The binder covers a surface formed by the first strand of the target, the helix that runs beside it and the loop residues leading into each. The target is a Bet v I/major latex protein domain-containing protein from Lactuca, and the binder is a 69-residue minibinder.

Target sequence: MALSGKLIGYIKISKKGDVFHDLFRHNPNEIAVISPDKIHACELVDGDRGTVGSLVHWHYSHEGKKKIDKAVIEAVNEENHMIVFNVVGGDLVDDKFKTMKVILHTEKKGDAQVITLTLEFEKLDTSVPYPTSFMDWFCHMLKDIDAHGKTE

Starting binder sequence: MIRLKDLSENQKKALEEALAELDDMKVDILDVYVEDGWTVSESYVTDKKGDIFIWTIVINKEDLLEVLN

In silico complex, binder last:
Amino acid sequence: MALSGKLIGYIKISKKGDVFHDLFRHNPNEIAVISPDKIHACELVDGDRGTVGSLVHWHYSHEGKKKIDKAVIEAVNEENHMIVFNVVGGDLVDDKFKTMKVILHTEKKGDAQVITLTLEFEKLDTSVPYPTSFMDWFCHMLKDIDAHGKTE
Amino acid sequence: MIRLKDLSENQKKALEEALAELDDMKVDILDVYVEDGWTVSESYVTDKKGDIFIWTIVINKEDLLEVLN
């Protein structure tokens, strides 16, 4: 398989898209309360919380292991609730991916509002699998966020 | 340009099997098209928990042609 690829997932949501944007951009540690089996913390390491150019460390559990990713906010767009994380280091990318971007935004599909998750990547070599396990994990976290507070 | 309608049933199954091996999940293809030298496959993907998602999987056009030939 080629080194460069993309995965795009579509999650139908009942909450407003700004809820997701505000969590990932401005209040990411609240996700540790919402989806505690997946997200443990989002540490601000450099810059200002939620700003382009800021560096964060995501502490999470995936495949039964505690992991850390180092991500820079590369772009935001409040109109479509977009945030782009450039993952520059950590467990997702080290020895696996030369580049990895995690992109969230909202769009309308028919009568439904969806949050769209995109993984854009270049693999270090052809033996590296597509990041489908991380994609699946992330999609389930987004479902956790949408479901939060609705059953009370 | 390659589209889903241009594939035989055997070619569609070969692509589904190749994509399933790529993502280690069951893949049911809904649409295939070429975009800027890439093949875009919109699919139902069933994970190990039995949950179904709609994903678009983007692969190199050359890899698609290898699978189909």

All structures, and the effect of every swap, are computed rather than measured. Each mutant is compared with the parent, the best design up to that point. Target residues are always marked as such, and all others belong to the binder.

What does D23Q + I54K + W55S + N60F do to the starting design? D23 in helix 1 touches target T132. In strand 3, I54 pairs with target Y10, W55 rests against target G9, T132, M135 and D136, and N60 touches target A2.

Result: The mutant ranks far lower, with no reliable placement on the target. Losing the large tryptophan ring is a plausible cause, but this mutant cannot separate the four swaps.

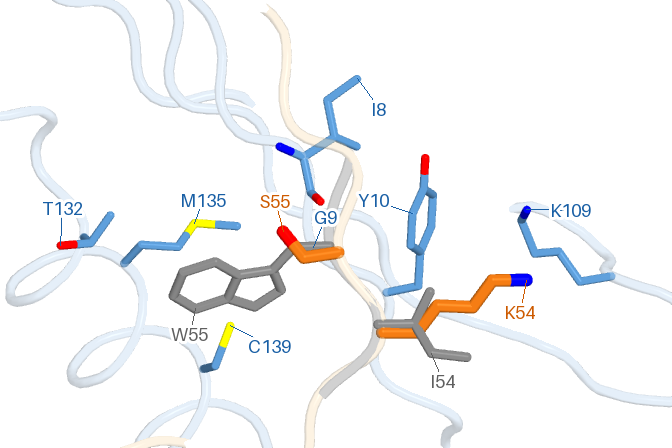
W55S and I54K are laid onto the parent's pose near target G9, Y10, T132 and M135, with old side chains gray, new ones orange and target residues blue. The close-ups each come from a single predicted structure, whose polar contacts are dashed; the text goes by what most predictions agree on, which may be fewer bonds.

How does F53A fare? F53, in strand 3, contacts I11 on the target's strand and C139, H140 and K143 on the target's helix.

Result: Predicted affinity decreases sharply, and the binding mode becomes uncertain. The phenyl ring probably bridges strand and helix, a span that alanine's methyl group cannot cover.

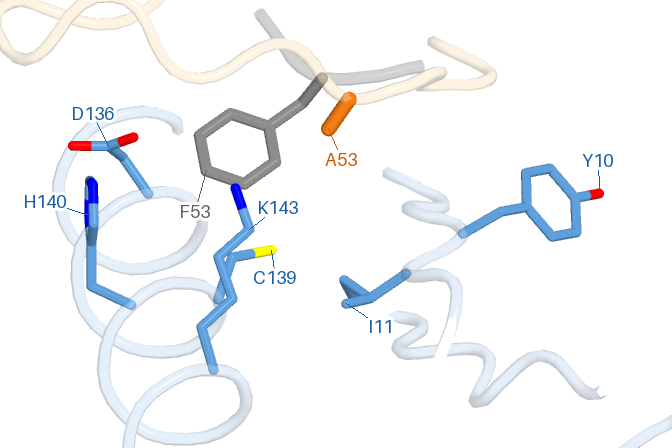
F53A is shown with target I11, C139, H140 and K143.

What follows from D51L + T56W + N60M + D63F? In strand 3, D51 touches target H140, T56 pairs with target I8 and hydrogen-bonds to target Y10, and N60 meets target A2. D63, in helix 2, contacts target M1 and A2.

Result: This mutant is predicted to bind far more weakly, and no trustworthy complex emerges. Four polar side chains become hydrophobic, which may cost hydrogen bonds and crowd the paired strands, though no single swap can be blamed.

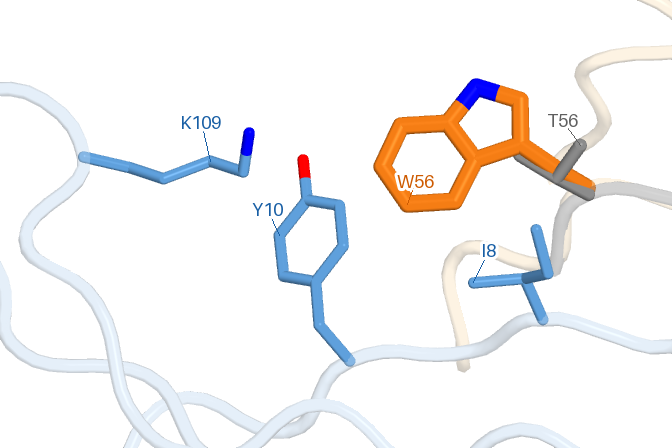
T56W is shown with target I8, Y10 and K109.

What about N60F alone? N60 lies at the end of strand 3, against target A2.

Result: The ranking is about the same, so the parent stays. F60 forms a backbone hydrogen bond with target A2 and lies against target S4 and G5. Among other shifts, W38 loses its contact with target S4, so the gains and losses may cancel.

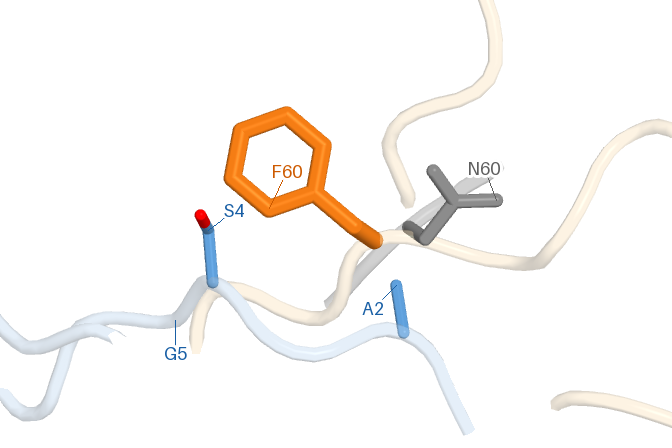
N60F is shown with target A2, S4 and G5.

How does the design respond to V58E? V58, in strand 3, lies against target K6, and its backbone hydrogen-bonds to target K6 and Y130.

Result: The swap is predicted to impair binding, and it leaves the pose in doubt. Glutamate could in principle attract the target's lysine, but valine's preference for strands and its compact nonpolar shape probably matter more.

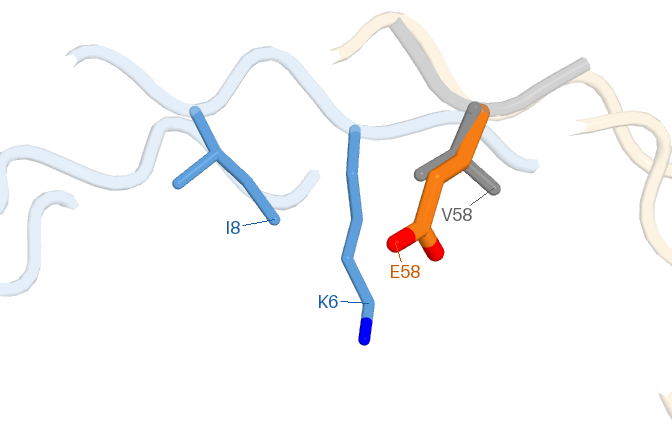
V58E is shown with target K6 and I8.

What is the effect of I54V? I54, in strand 3, pairs its backbone with target Y10 and also rests against that residue.

Result: Predicted affinity is essentially unchanged, and the swap is not kept. V54 retains both contacts, although W55 loses touch with target G9. Both side chains are branched and suit a strand, so isoleucine's extra carbon seems dispensable.

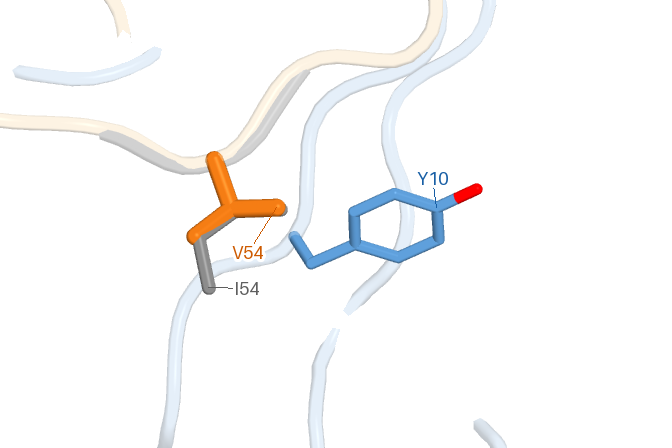
I54V is shown with target Y10.

What happens with W55V? W55 reaches from the middle of strand 3 to target G9, T132, M135 and D136.

Result: The mutant ranks far worse and cannot be placed with confidence. Since valine is comfortable in a strand, the likely trouble is the space left between the target's strand and helix. Target G9 has no side chain to help fill it.

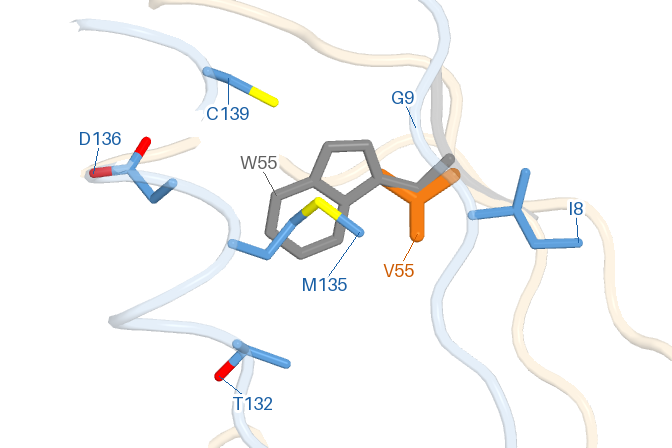
W55V is shown with target G9, T132, M135 and D136.

How does T39A + D47N + F53E + T56E compare? In strand 2, T39 has no lasting target contact, while D47 touches target D136 and hydrogen-bonds to target H140. F53 spans target I11, C139, H140 and K143, and T56 lies against target I8 and Y10.

Result: Predicted affinity decreases, and the complex is poorly defined. Placing two glutamates at closely packed positions may be costly, because charged groups resist giving up water. The share of each swap is unknown.

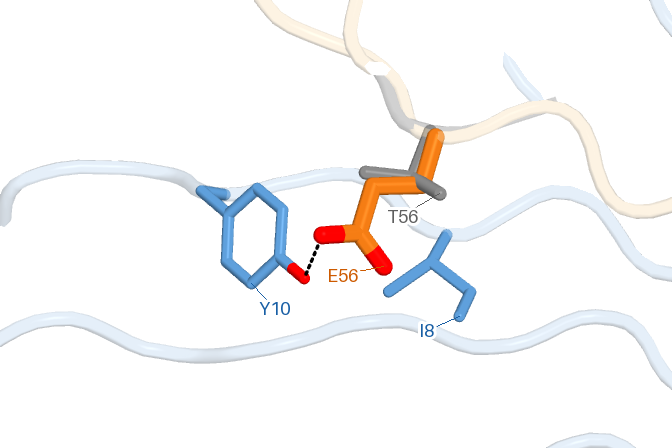
T56E is shown with target I8 and Y10.

What does A18Y do? A18 sits in helix 1 and makes no consistent contact with the target.

Result: The mutant ranks about level with the parent, which is retained. Y18 makes no consistent contact either, so the added ring probably stays outside the interface.

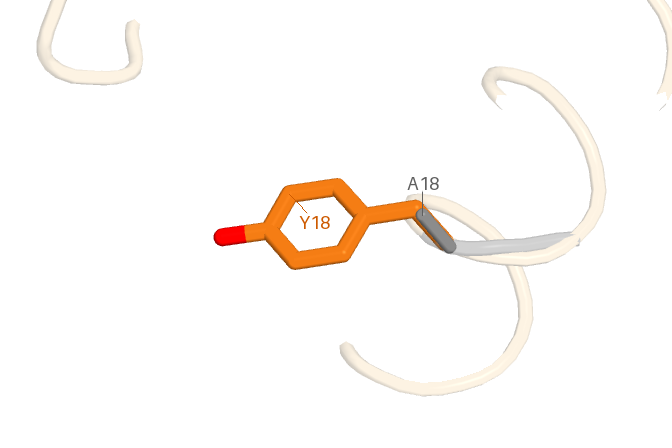
A18Y is shown with no target residue near enough to draw.

Where does W55T rank? The tryptophan it replaces in strand 3 contacts target G9, T132, M135 and D136.

Result: It ranks far lower, without a dependable pose. Threonine resembles valine in size but carries a hydroxyl group. Both fare badly, which suggests that this position needs the bulk and flat face of the ring, whatever the polarity of a smaller substitute.

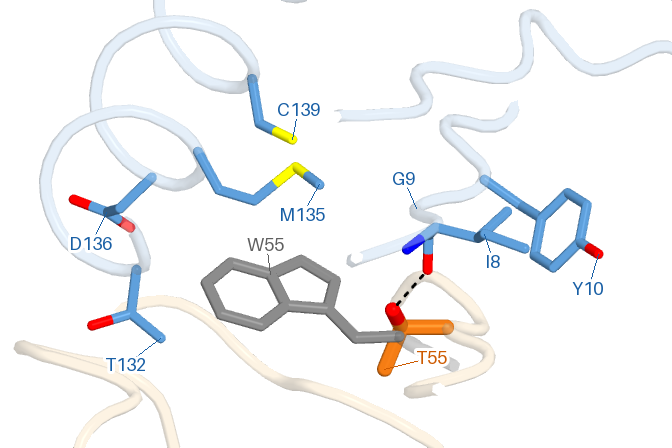
W55T is shown with target G9, T132, M135 and D136.

What comes of D47N by itself? D47, in strand 2, hydrogen-bonds to target H140 and sits close to target D136, another negative charge.

Result: The mutant is predicted to bind more weakly and is set aside. N47 trades the charge repulsion for a hydrogen bond to target D136, but it gives up the bond to target H140, which now bonds to D51. F53 also loses contact with target I11. In this parent, those losses may outweigh the relief of repulsion.

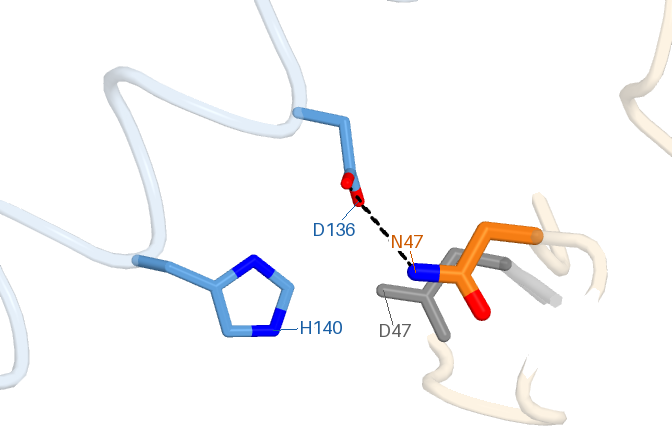
D47N is shown with target D136 and H140.

How does D23I fare? D23, in helix 1, rests against target T132 and makes a backbone hydrogen bond to it.

Result: Predicted affinity increases greatly, and this mutant becomes the parent. I23 keeps both contacts, while M25 loses its contact with target D136, so the contacts alone do not explain the gain. A nonpolar side chain may be easier to bury at this edge of the interface than a charged one.

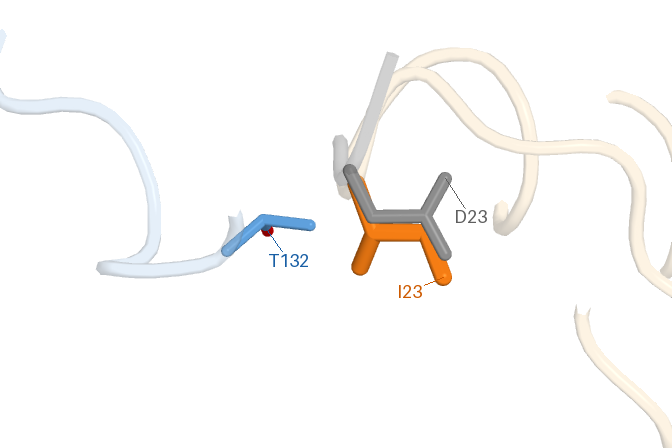
D23I is shown with target T132.

What does F53W do in the parent carrying I23? The strand 3 phenylalanine still contacts target I11, C139, H140 and K143.

Result: The ranking hardly moves, and the parent stays. W53 keeps these contacts and adds a hydrogen bond to target D136, while the hydrogen bond to target H140 passes from D47 to D51. Set beside F53A, this suggests that either large aromatic ring can fill the site.

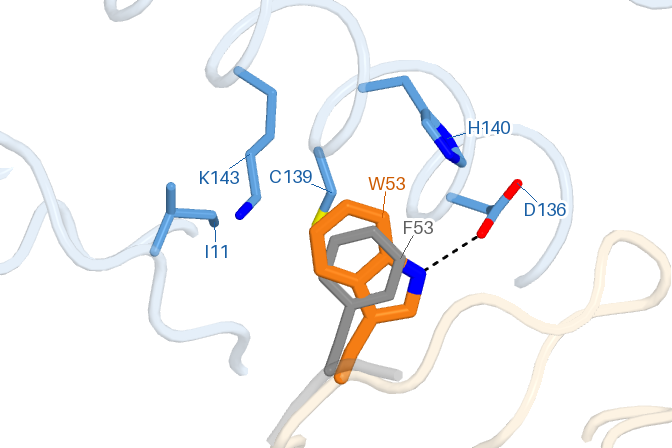
F53W is shown with target I11, D136, C139, H140 and K143.

What is the outcome of I23Y + D47Y + D51N + W55V? I23 touches target T132, D47 meets target D136 and H140, and D51 leans on target H140. In this parent, W55 contacts target G9, T132, M135, D136 and C139.

Result: The combination is predicted to impair binding severely, and it yields no convincing pose. W55V was very damaging alone in the earlier parent and may be sufficient here, although the other swaps could contribute.

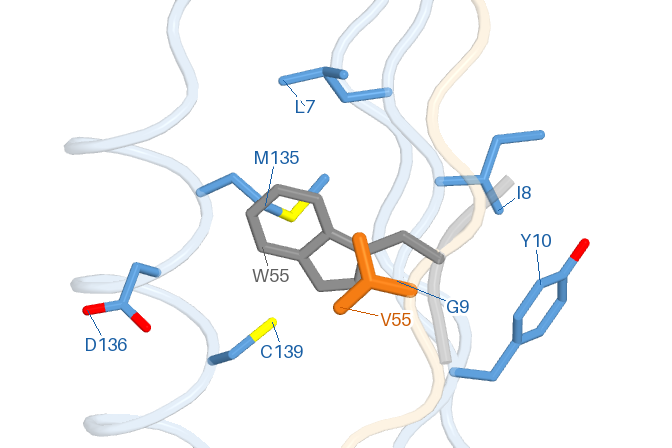
W55V is shown with target L7, G9, M135, D136 and C139.

What happens with T39G? T39 lies in strand 2 and has no lasting contact with the target.

Result: The mutant ranks far higher and becomes the parent, now carrying I23 and G39. G39 has no lasting target contact either, and I59 loses touch with target Y130, so the contacts offer no explanation. Glycine usually destabilizes a strand, but its flexibility might let this sheet settle into a shape that fits the target better.

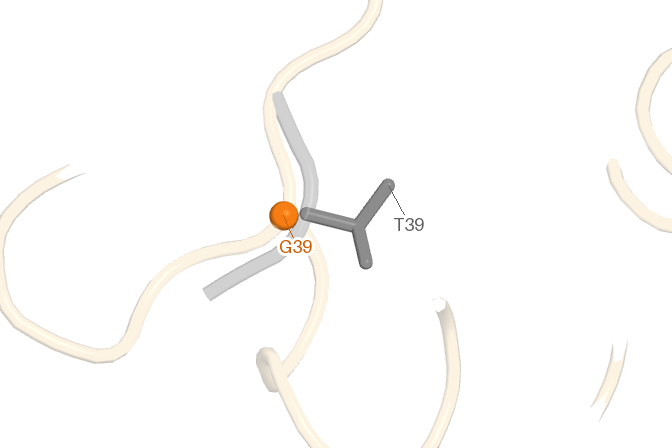
T39G is shown with no target residue near enough to draw.

How does L22R + M25W + F53I + D63K compare? L22 in helix 1 touches target Y130, and M25 in the following loop touches target T132. F53 contacts target I11, C139, H140 and K143, while D63 only grazes target M1 and A2.

Result: Predicted affinity decreases steeply, and the binder's position is unresolved. Removing the ring at position 53 is a likely contributor, given F53A, but the two new positive charges and the bulkier loop are not tested separately.

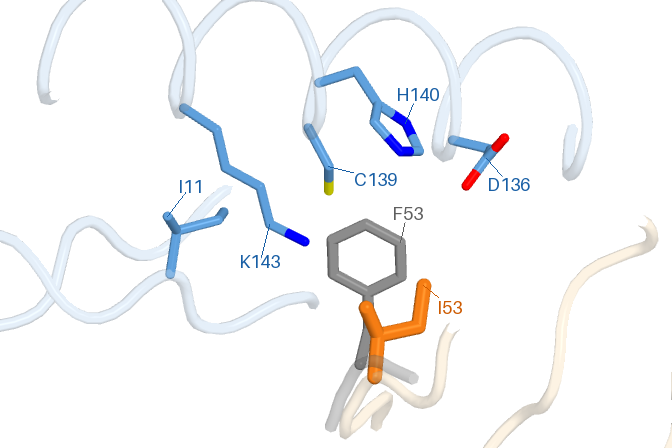
F53I is shown with target I11, C139, H140 and K143.

What does A18Y + V40Y + D47N + F53W do? Neither A18 in helix 1 nor V40 in strand 2 has a consistent target contact. D47 sits by target D136 and bonds to target H140, and F53 contacts target I11, C139, H140 and K143.

Result: The mutant is predicted to bind more tightly and becomes the parent. N47 and W53 both hydrogen-bond to target D136, and W53 keeps the old ring's contacts. D51 takes over the bond to target H140, though it now lies near the like charge of target D136. Y18 and Y40 only brush target M1 and K6, respectively.

In earlier parents, A18Y and F53W were each neutral and D47N ranked lower. The swaps may cooperate, or V40Y or the presence of G39 may make the difference, so none can take the credit alone.

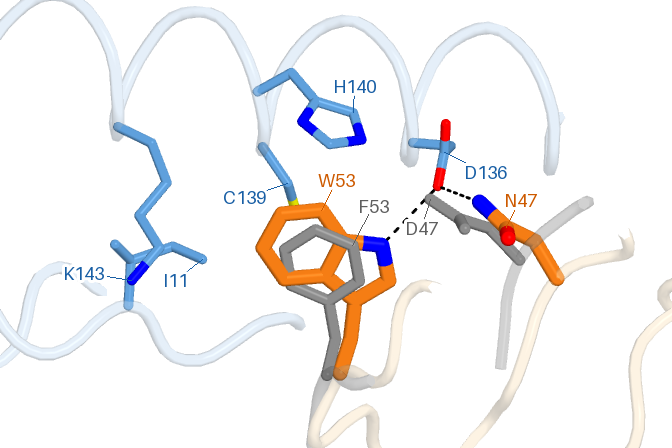
F53W and D47N are shown with target I11, D136, C139, H140 and K143.

This last parent is the best design overall. It ranks far higher than the starting design and differs from it by A18Y + D23I + T39G + V40Y + D47N + F53W.

Final binder sequence: MIRLKDLSENQKKALEEYLAELIDMKVDILDVYVEDGWGYSESYVTNKKGDIWIWTIVINKEDLLEVLN

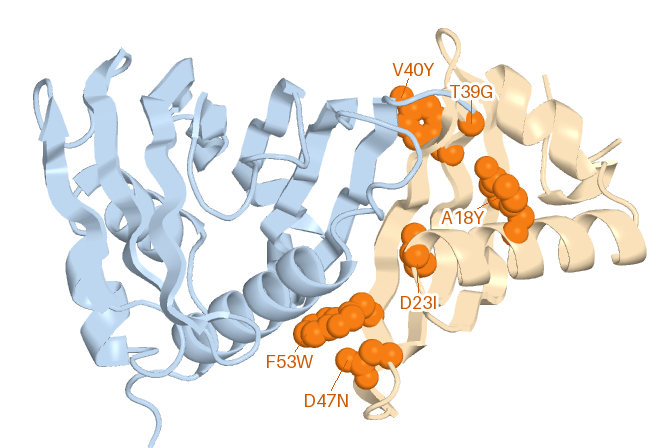
The final complex is shown with the target pale blue, the binder pale orange and the side chains that differ from the start as orange spheres.

Against this target, the predictions favor a binder strand that pairs with the target's first strand, with the backbones of positions 54, 56 and 58 bonded to target Y10, I8 and K6. Branched, strand-forming side chains suit these positions: isoleucine or valine at 54, threonine at 56 and valine at 58. On the other face of the strand, large aromatic rings reach between the target's strand and helix, with phenylalanine or tryptophan favored at 53 and tryptophan at 55.

Around this core, the predictions prefer isoleucine to aspartate at 23, beside target Y130 and T132, and glycine to threonine at 39, for reasons the contacts do not reveal. The best design offers hydrogen bonds to target D136 and H140 from positions 47, 51 and 53, although asparagine at 47 ranks higher only in combination with other swaps. The changes to avoid are small side chains at 53 or 55, glutamate at 58 and, less certainly, new charges at 53, 54 or 56.